# Interface edits in a minibinder against a zinc ribbon domain-containing protein

The starting design was an 82-residue minibinder that lay against its target, a zinc ribbon domain-containing protein, through its third and fourth helices. All structures and effects on binding were computed, not measured.

Target sequence: MSDRKTRICALCKSQYQFCPQCSPDDAKKPTWYFTFCSENCHDIYALTSGYEDGRIKDIDAKAKLQKLDLSKLENFGQSYKLSIAEINEAKKPMIKIKSVSKTPTENVDDKKRKRL

Starting binder: SEFYRILKELLRKGKVPFEELKEVYEKLKKMREEMDDDDEEAKALELFIDFVEGYLEDAEVKGKKIVDARFVVRVFLKAMRN

This is the structural model for those sequences.
């Protein structure tokens, strides 16, 4: 007899099932499944948190972000969207050009957030 | 408020014994039972209680003696921001 639990992903808001008390398969899964529906969503959370905390530089965060699936970005909470936009604007170190013009690729919502 | 004081303390401690987070969870449930449904903090407290409950259920199945309270609080706080 199992008691299934439906959860809502903290990142993409998708519903998913995770009940480590109900299923040996779920008991073997990483603990972060209590709130993230997939490794992809957990990795986006970890990356954006590391960036916001200053533990990961913007250019390094950008390289890692390119390997992740952002197809559900429209469902992410606003703090995630802002951090992702900031990360995506990271540029390689300046080369011999006297000035670098930063072109908006997408309107951000104004303001970059810093760690609280 | 007492709820936000608890959150700050969990953030400060970071990793705590399983039993300590369990005691906090039980305290939070009692606080919610004593709180009016129209209190401004009621929905936030309910959400945090659900986060901790789900986390502790998994930690108990895995036999974890030390748990990451900071992680639970940080995920919760980001969820509250949108």
């Amino acid at each position: 007899m199992s008691d299934r639990k439906t959860r809502i992903c903290a990142l993409c808001k998708s519903q998913y099932q995770f009940c480590p008390q109900c299923s040996p398969d779920d008991a073997k899964k990483p603990t972060w499944y209590f709130t993230f529906c997939s490794e992809n969503c957990h990795d986006i959370y970890a990356l954006t948190s590391g960036y916001e905390d200053g533990r990961i530089k913007d250019i390094d965060a950008k390289a890692k972000l390119q390997k992740l699936d952002l197809s559900k970005l429209e469902n992410f909470g606003q703090s995630y969207k802002l951090s992702i936009a900031e990360i995506n604007e990271a540029k390689k170190p300046m080369i011999k050009i006297k000035s670098v013009s930063k072109t908006p690729t997408e309107n951000v919502d104004d303001k970059k957030r810093k760690r609280l | 408020s007492e709820f936000y004081r608890i959150l700050k303390e969990l953030l400060r401690k970071g990793k705590v014994p399983f039993e300590e987070l369990k005691e906090v969870y039980e305290k939070l449930k009692k606080m919610r039972e004593e709180m009016d449904d129209d209190d401004e903090e009621a929905k936030a407290l309910e959400l945090f209680i659900d986060f901790v409950e789900g986390y502790l259920e998994d930690a108990e199945v895995k036999g974890k003696k030390i748990v990451d309270a900071r992680f639970v609080v940080r995920v919760f706080l980001k969820a509250m921001r949108n």

On binder helix 3, F51 and Y55 met target F34, D58 hydrogen-bonded to target T31, and V61 rested against target P20, Q21 and A27. On helix 4, F71 and V75 covered the target's aromatic patch of F34, F36 and Y45, while K78 and R74 formed salt bridges with target E52 and D53, respectively. Each candidate was made from, and compared with, the best design so far, called the reference.

## Candidate 1

The E53Y, K78R and R81L variant had far lower predicted affinity than the reference. R78 kept the salt bridge to target E52 but left target Y45, and L81 gave up target S79 and L116. Position 53 had no lasting partner in either form, so the lost packing may explain the decline.

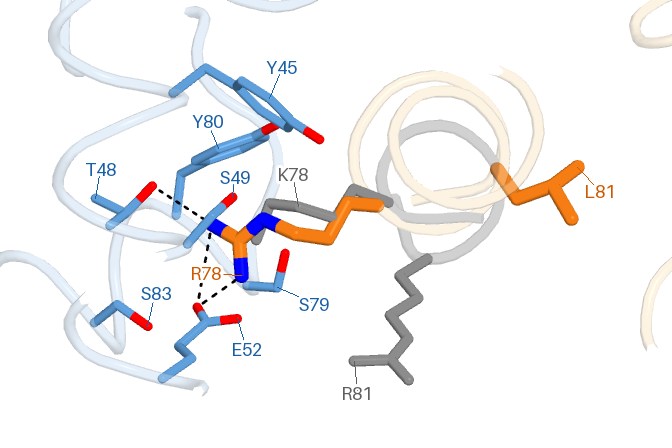
K78R and R81L near target Y45, E52 and S79, with old side chains gray, new ones orange and target residues blue. The close-ups each come from a single predicted structure, whose polar contacts are dashed; the description keeps to bonds found in a majority of the models.

## Candidate 2

With R32Y and E57D, predicted binding went up. The shorter D57 stayed beside target Q21 but released target R7, which formed a salt bridge and a backbone hydrogen bond with binder D50. Binder E60 also gained a hydrogen bond to Q21. Position 32 lay outside the interface, suggesting that this rearrangement mattered more. Both edits were carried forward.

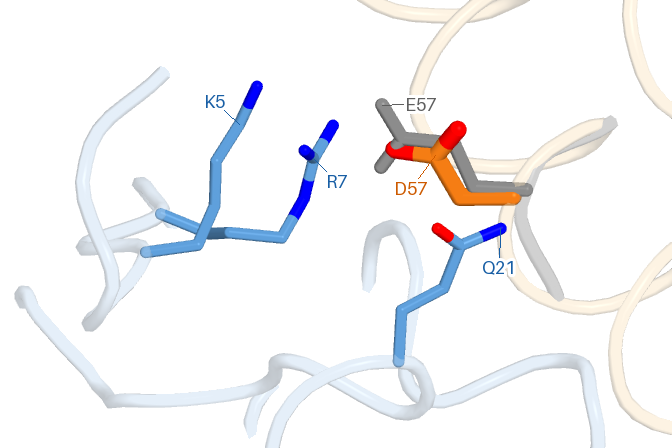
E57D beside target R7 and Q21.

## Candidate 3

F18Y, F51R and D57E were predicted to leave the binder far less able to bind. No reliable placement emerged. F51 had leaned on target F34, so a charge there may have been disruptive, although reversing E57D could also have contributed.

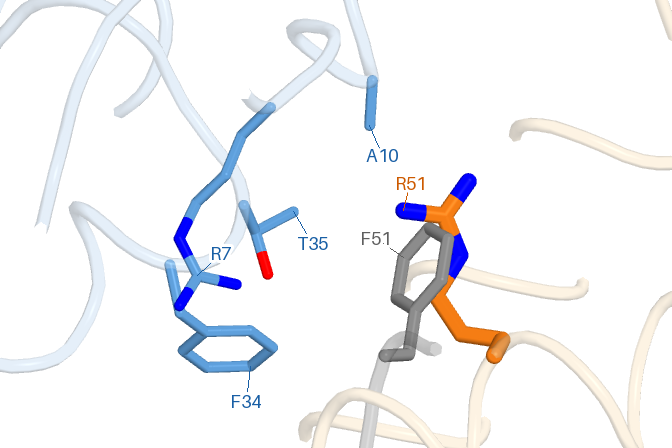
F51R near target R7, F34 and T35.

## Candidate 4

The binder bearing D57E, E60Y and K64Y underperformed the reference in the predictions. E57 recovered its salt bridge to target R7, but binder D50 lost its backbone hydrogen bond there. The tyrosines only grazed target Q21 and T31, apparently a poor exchange for the hydrogen bonds of E60 and K64.

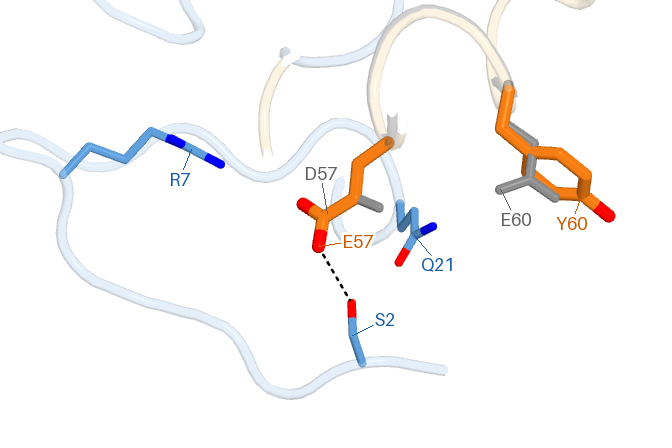
D57E and E60Y beside target R7 and Q21.

## Candidate 5

F51R, Y55R, D57Y and R81M left a weaker predicted binder. Both arginines gave up packing with target F34, the binder shifted, and Y57 settled against target P20 and F34. M81 only brushed target Q78 and S79. The new aromatic contact seemingly could not offset the losses.

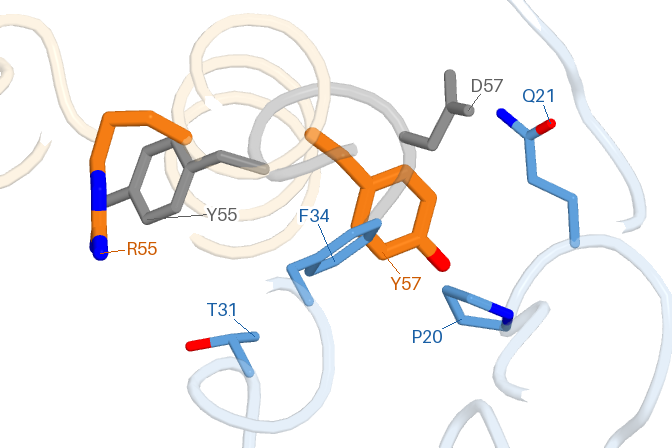
D57Y and Y55R around target P20, T31 and F34.

## Candidate 6

The V75F and K78L variant's computed affinity was far below the reference's, and its position was uncertain. V75 had fitted against target F36 and Y45, where phenylalanine may be too large. Leucine also could not reproduce K78's salt bridge to target E52.

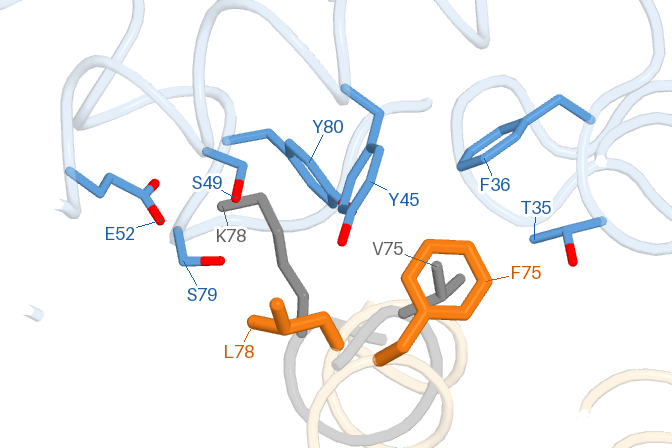
V75F and K78L near target F36, Y45 and E52.

## Candidate 7

When F51I, V61H, F71L and V75Y were made, predicted binding fell sharply. No dependable complex was available to interpret. Plausible causes included removing F71's ring from target F34 and Y45, and enlarging V61 beside target P20 or V75 beside target F36.

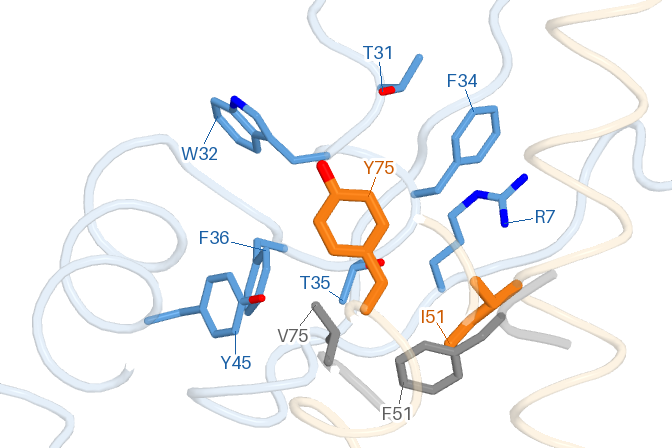
V75Y and F51I near target F34, F36 and Y45.

## Candidate 8

Y55L, V61M and K62V were expected to leave the design much less able to bind. L55 lost target T31 and F34, and the binder moved, bringing M61 and V62 against target P20 and F34. Valine's side chain could not replace the hydrogen bonds from K62 to the target backbone at A27 and K29, which probably helped position helix 3.

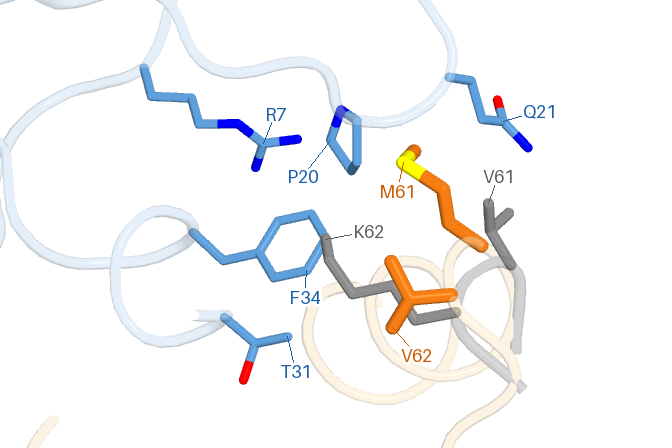
V61M and K62V near target P20, Q21 and F34, with the old binder laid onto the new pose.

## Candidate 9

The binder bearing L47F, F51L and R74K was predicted to outperform the reference. L51 still met target F34, K74 kept the salt bridge to target D53, and F47 had no consistent partner. Binder N82 gained a hydrogen bond to the backbone of target Q78, but the contacts otherwise explained little. All three edits were retained.

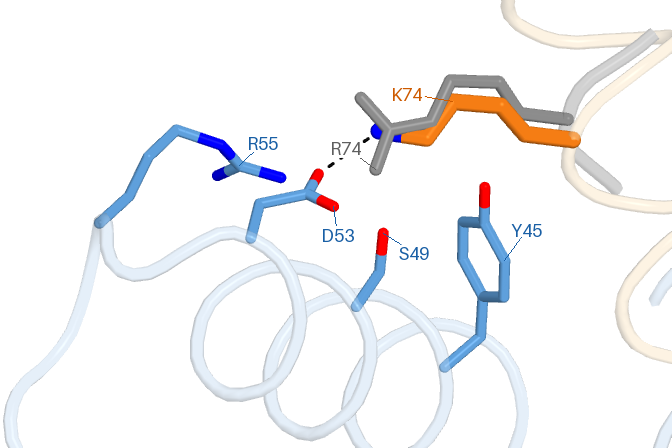
R74K beside target S49, D53 and R55.

## Candidate 10

E34N, D50M, E60K and V67L made the design a stronger predicted binder. M50 kept the backbone hydrogen bond to target R7 and exchanged the salt bridge for packing against R7 and I8, whose aliphatic carbons suit methionine. Binder F47 reached target I8, while binder A79 and R81 gained backbone hydrogen bonds with target K13 and Q78.

These gains apparently outweighed looser contacts from K60 to target Q21 and from L51 to target F34. Binder positions 34 and 67 stayed out of contact. All four edits entered the reference.

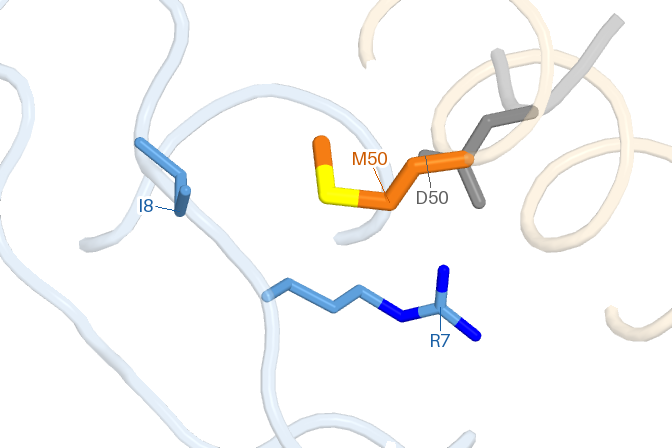
D50M beside target R7 and I8.

## Candidate 11

The E53W and V72W variant had far lower modelled affinity and could not be placed reliably. Tryptophan removed the charge that had paired E53 with target R4, and at position 72 it may have crowded target F34.

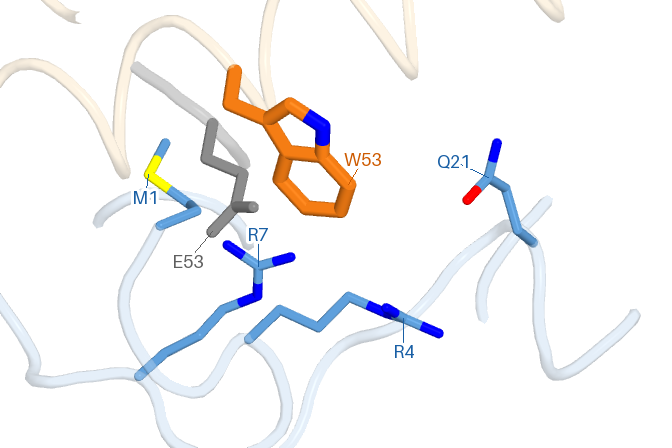
E53W near target R4 and R7.

## Candidate 12

With M50Y, G54V and D57E, predicted binding dropped steeply. Y50 still lay against target R7 and I8, V54 made little contact, and E57 paired with R7. However, the binder shifted and its F47 left target I8, suggesting that the added bulk fitted poorly.

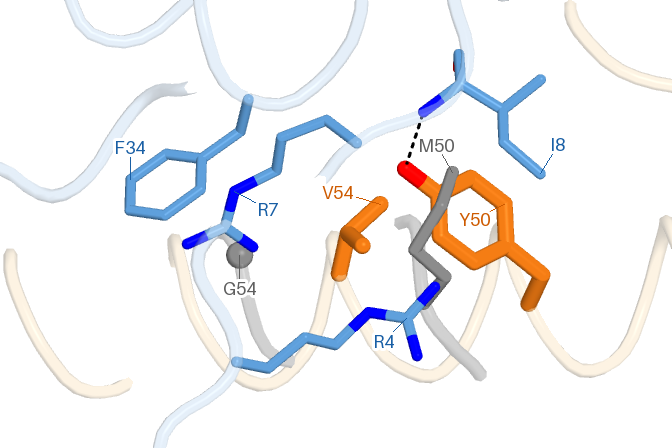
M50Y and G54V near target R7, I8 and F34.

## Candidate 13

E53R, F71R and A79D were predicted to leave the binder far less able to bind, with no trustworthy placement. R53 probably repelled target R4. The other edits put charges where F71 had met target F34 and Y45 and where A79 had met target A10, largely nonpolar surroundings.

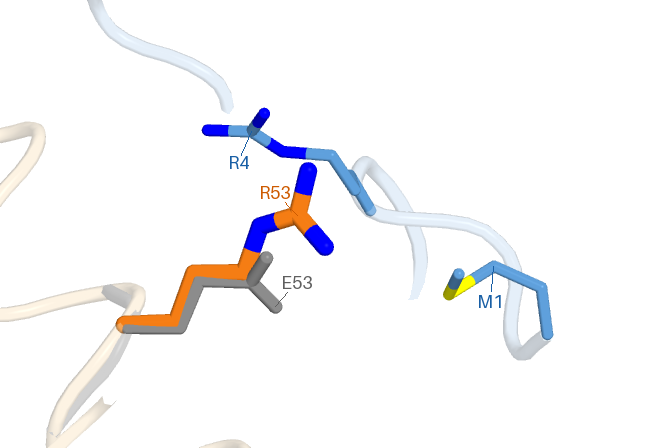
E53R near target M1 and R4, with the variant laid onto the earlier design's pose.

## Candidate 14

The binder bearing M50L, L51I and E53Y fell far short of the reference in predicted binding. L50 kept target I8 but lost target R7, and I51 lost an already faint contact. Y53 touched target R4 without a salt bridge. Reduced engagement of these arginines was a likely cause.

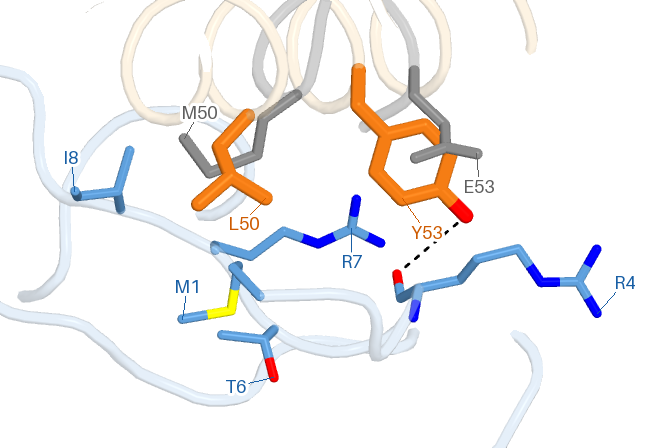
M50L and E53Y beside target R4, R7 and I8.

## Candidate 15

G54K, K62R and R81K left a much weaker predicted binder. R62 hydrogen-bonded to the target backbone at D26, K29 and P30, while K81 exchanged the bond with target Q78 for contact with target S79. In the shifted complex, K54 lay against target R7 and may have displaced binder M50, which lost its packing with R7 and I8.

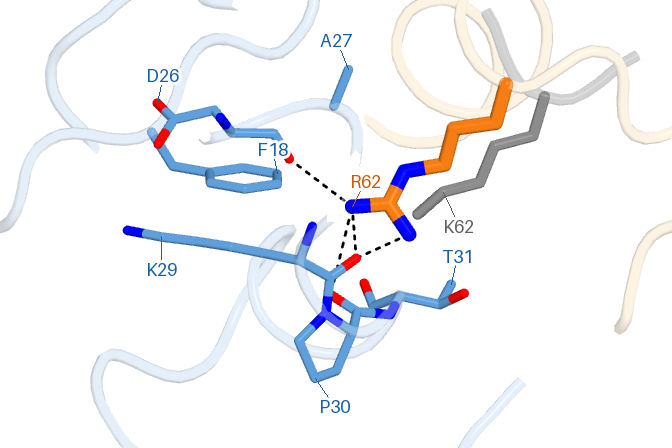
K62R near target D26, K29 and P30.

## Candidate 16

The F47A, E53Q, D57M and R81E variant's predicted affinity was far lower than the reference's. A47 lost target I8 and A10, and Q53 traded the salt bridge to target R4 for a hydrogen bond to target R7. The binder moved, its M50 leaving I8 and M57 reaching target F34. New hydrogen bonds from E81 to target K13 and S79 apparently did not compensate.

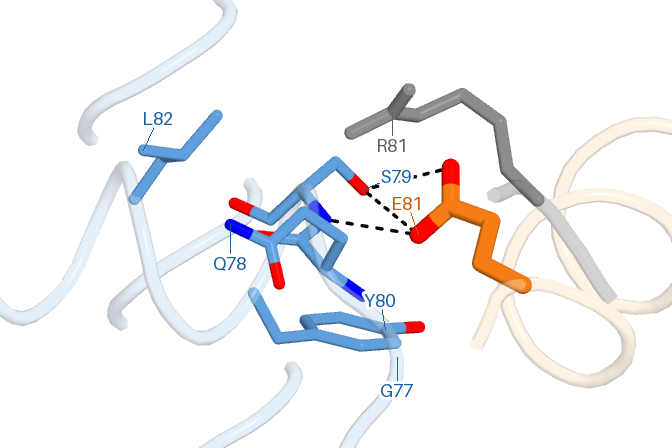
R81E beside target G77, Q78 and S79.

## Candidate 17

With D57N, V72Y and A79I, computed binding went far down, and the arrangement became uncertain. The small V72 and A79 had sat against target F34 and A10, so larger replacements may have kept helix 4 from seating. The effect of N57 could not be separated.

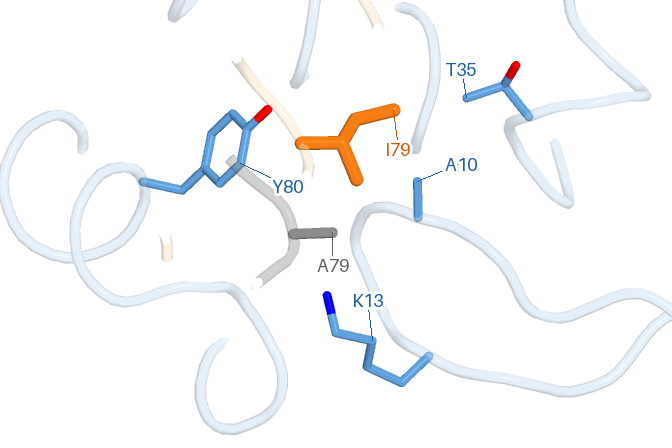
A79I near target A10 and K13.

## Candidate 18

M50D, L51F and K60E, all returns to starting residues, were expected to leave the binder far less able to bind. D50 regained its salt bridge to target R7 but lost methionine's packing, while F51 and E60 made only glancing contacts. Binder F47 left target I8, and the backbone bonds to target K13 and Q78 disappeared. This supported a role for M50 without isolating it.

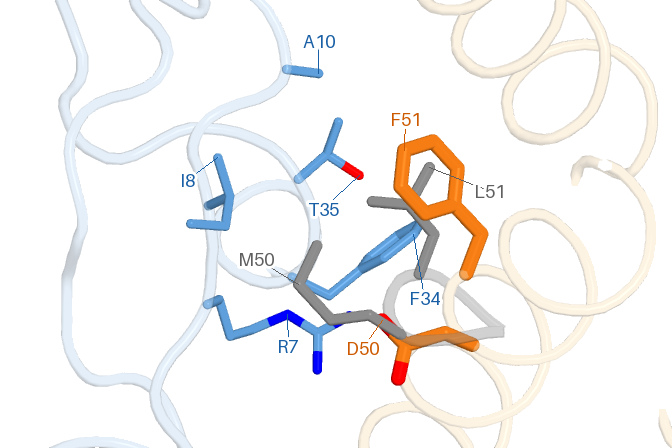
M50D and L51F near target R7, I8 and F34.

## The final design and what the target favors

Candidate 10 was the best design, with far better predicted binding than the start and a confidently modelled interface. It carried R32Y, E34N, L47F, D50M, F51L, E57D, E60K, V67L and R74K.

Final binder: SEFYRILKELLRKGKVPFEELKEVYEKLKKMYENMDDDDEEAKALEFFIMLVEGYLDDAKVKGKKILDARFVVKVFLKAMRN

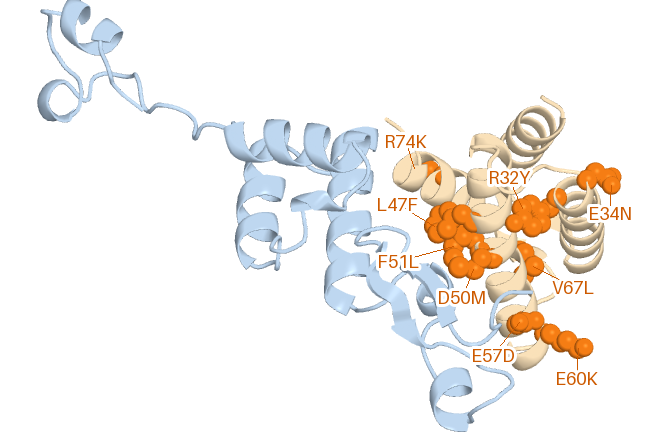
The final complex, with the target pale blue, the binder pale orange and side chains that differ from the start as orange spheres.

Because edits always came in groups, preferences at single positions remained inferences. The predictions favored a nonpolar center, with aromatic binder Y55 and F71 against target F34, compact V72 and V75 on the target's aromatic patch, and a small A79 beside target A10. Binder F47 and M50 extended this surface to the target strand bearing R7 and I8.

Around that center, they favored complementary charges, pairing binder E53 with target R4, K74 with target D53, and K78 with target E52. Binder D58 and K64 supplied hydrogen bonds to target T31, K62 reached the target backbone, and the short D57 and V61 lay beside target Q21. The predictions argued against enlarging binder positions 54, 57, 72, 75 or 79, placing charges on the aromatic patch, or removing the salt bridges at binder positions 53 and 78.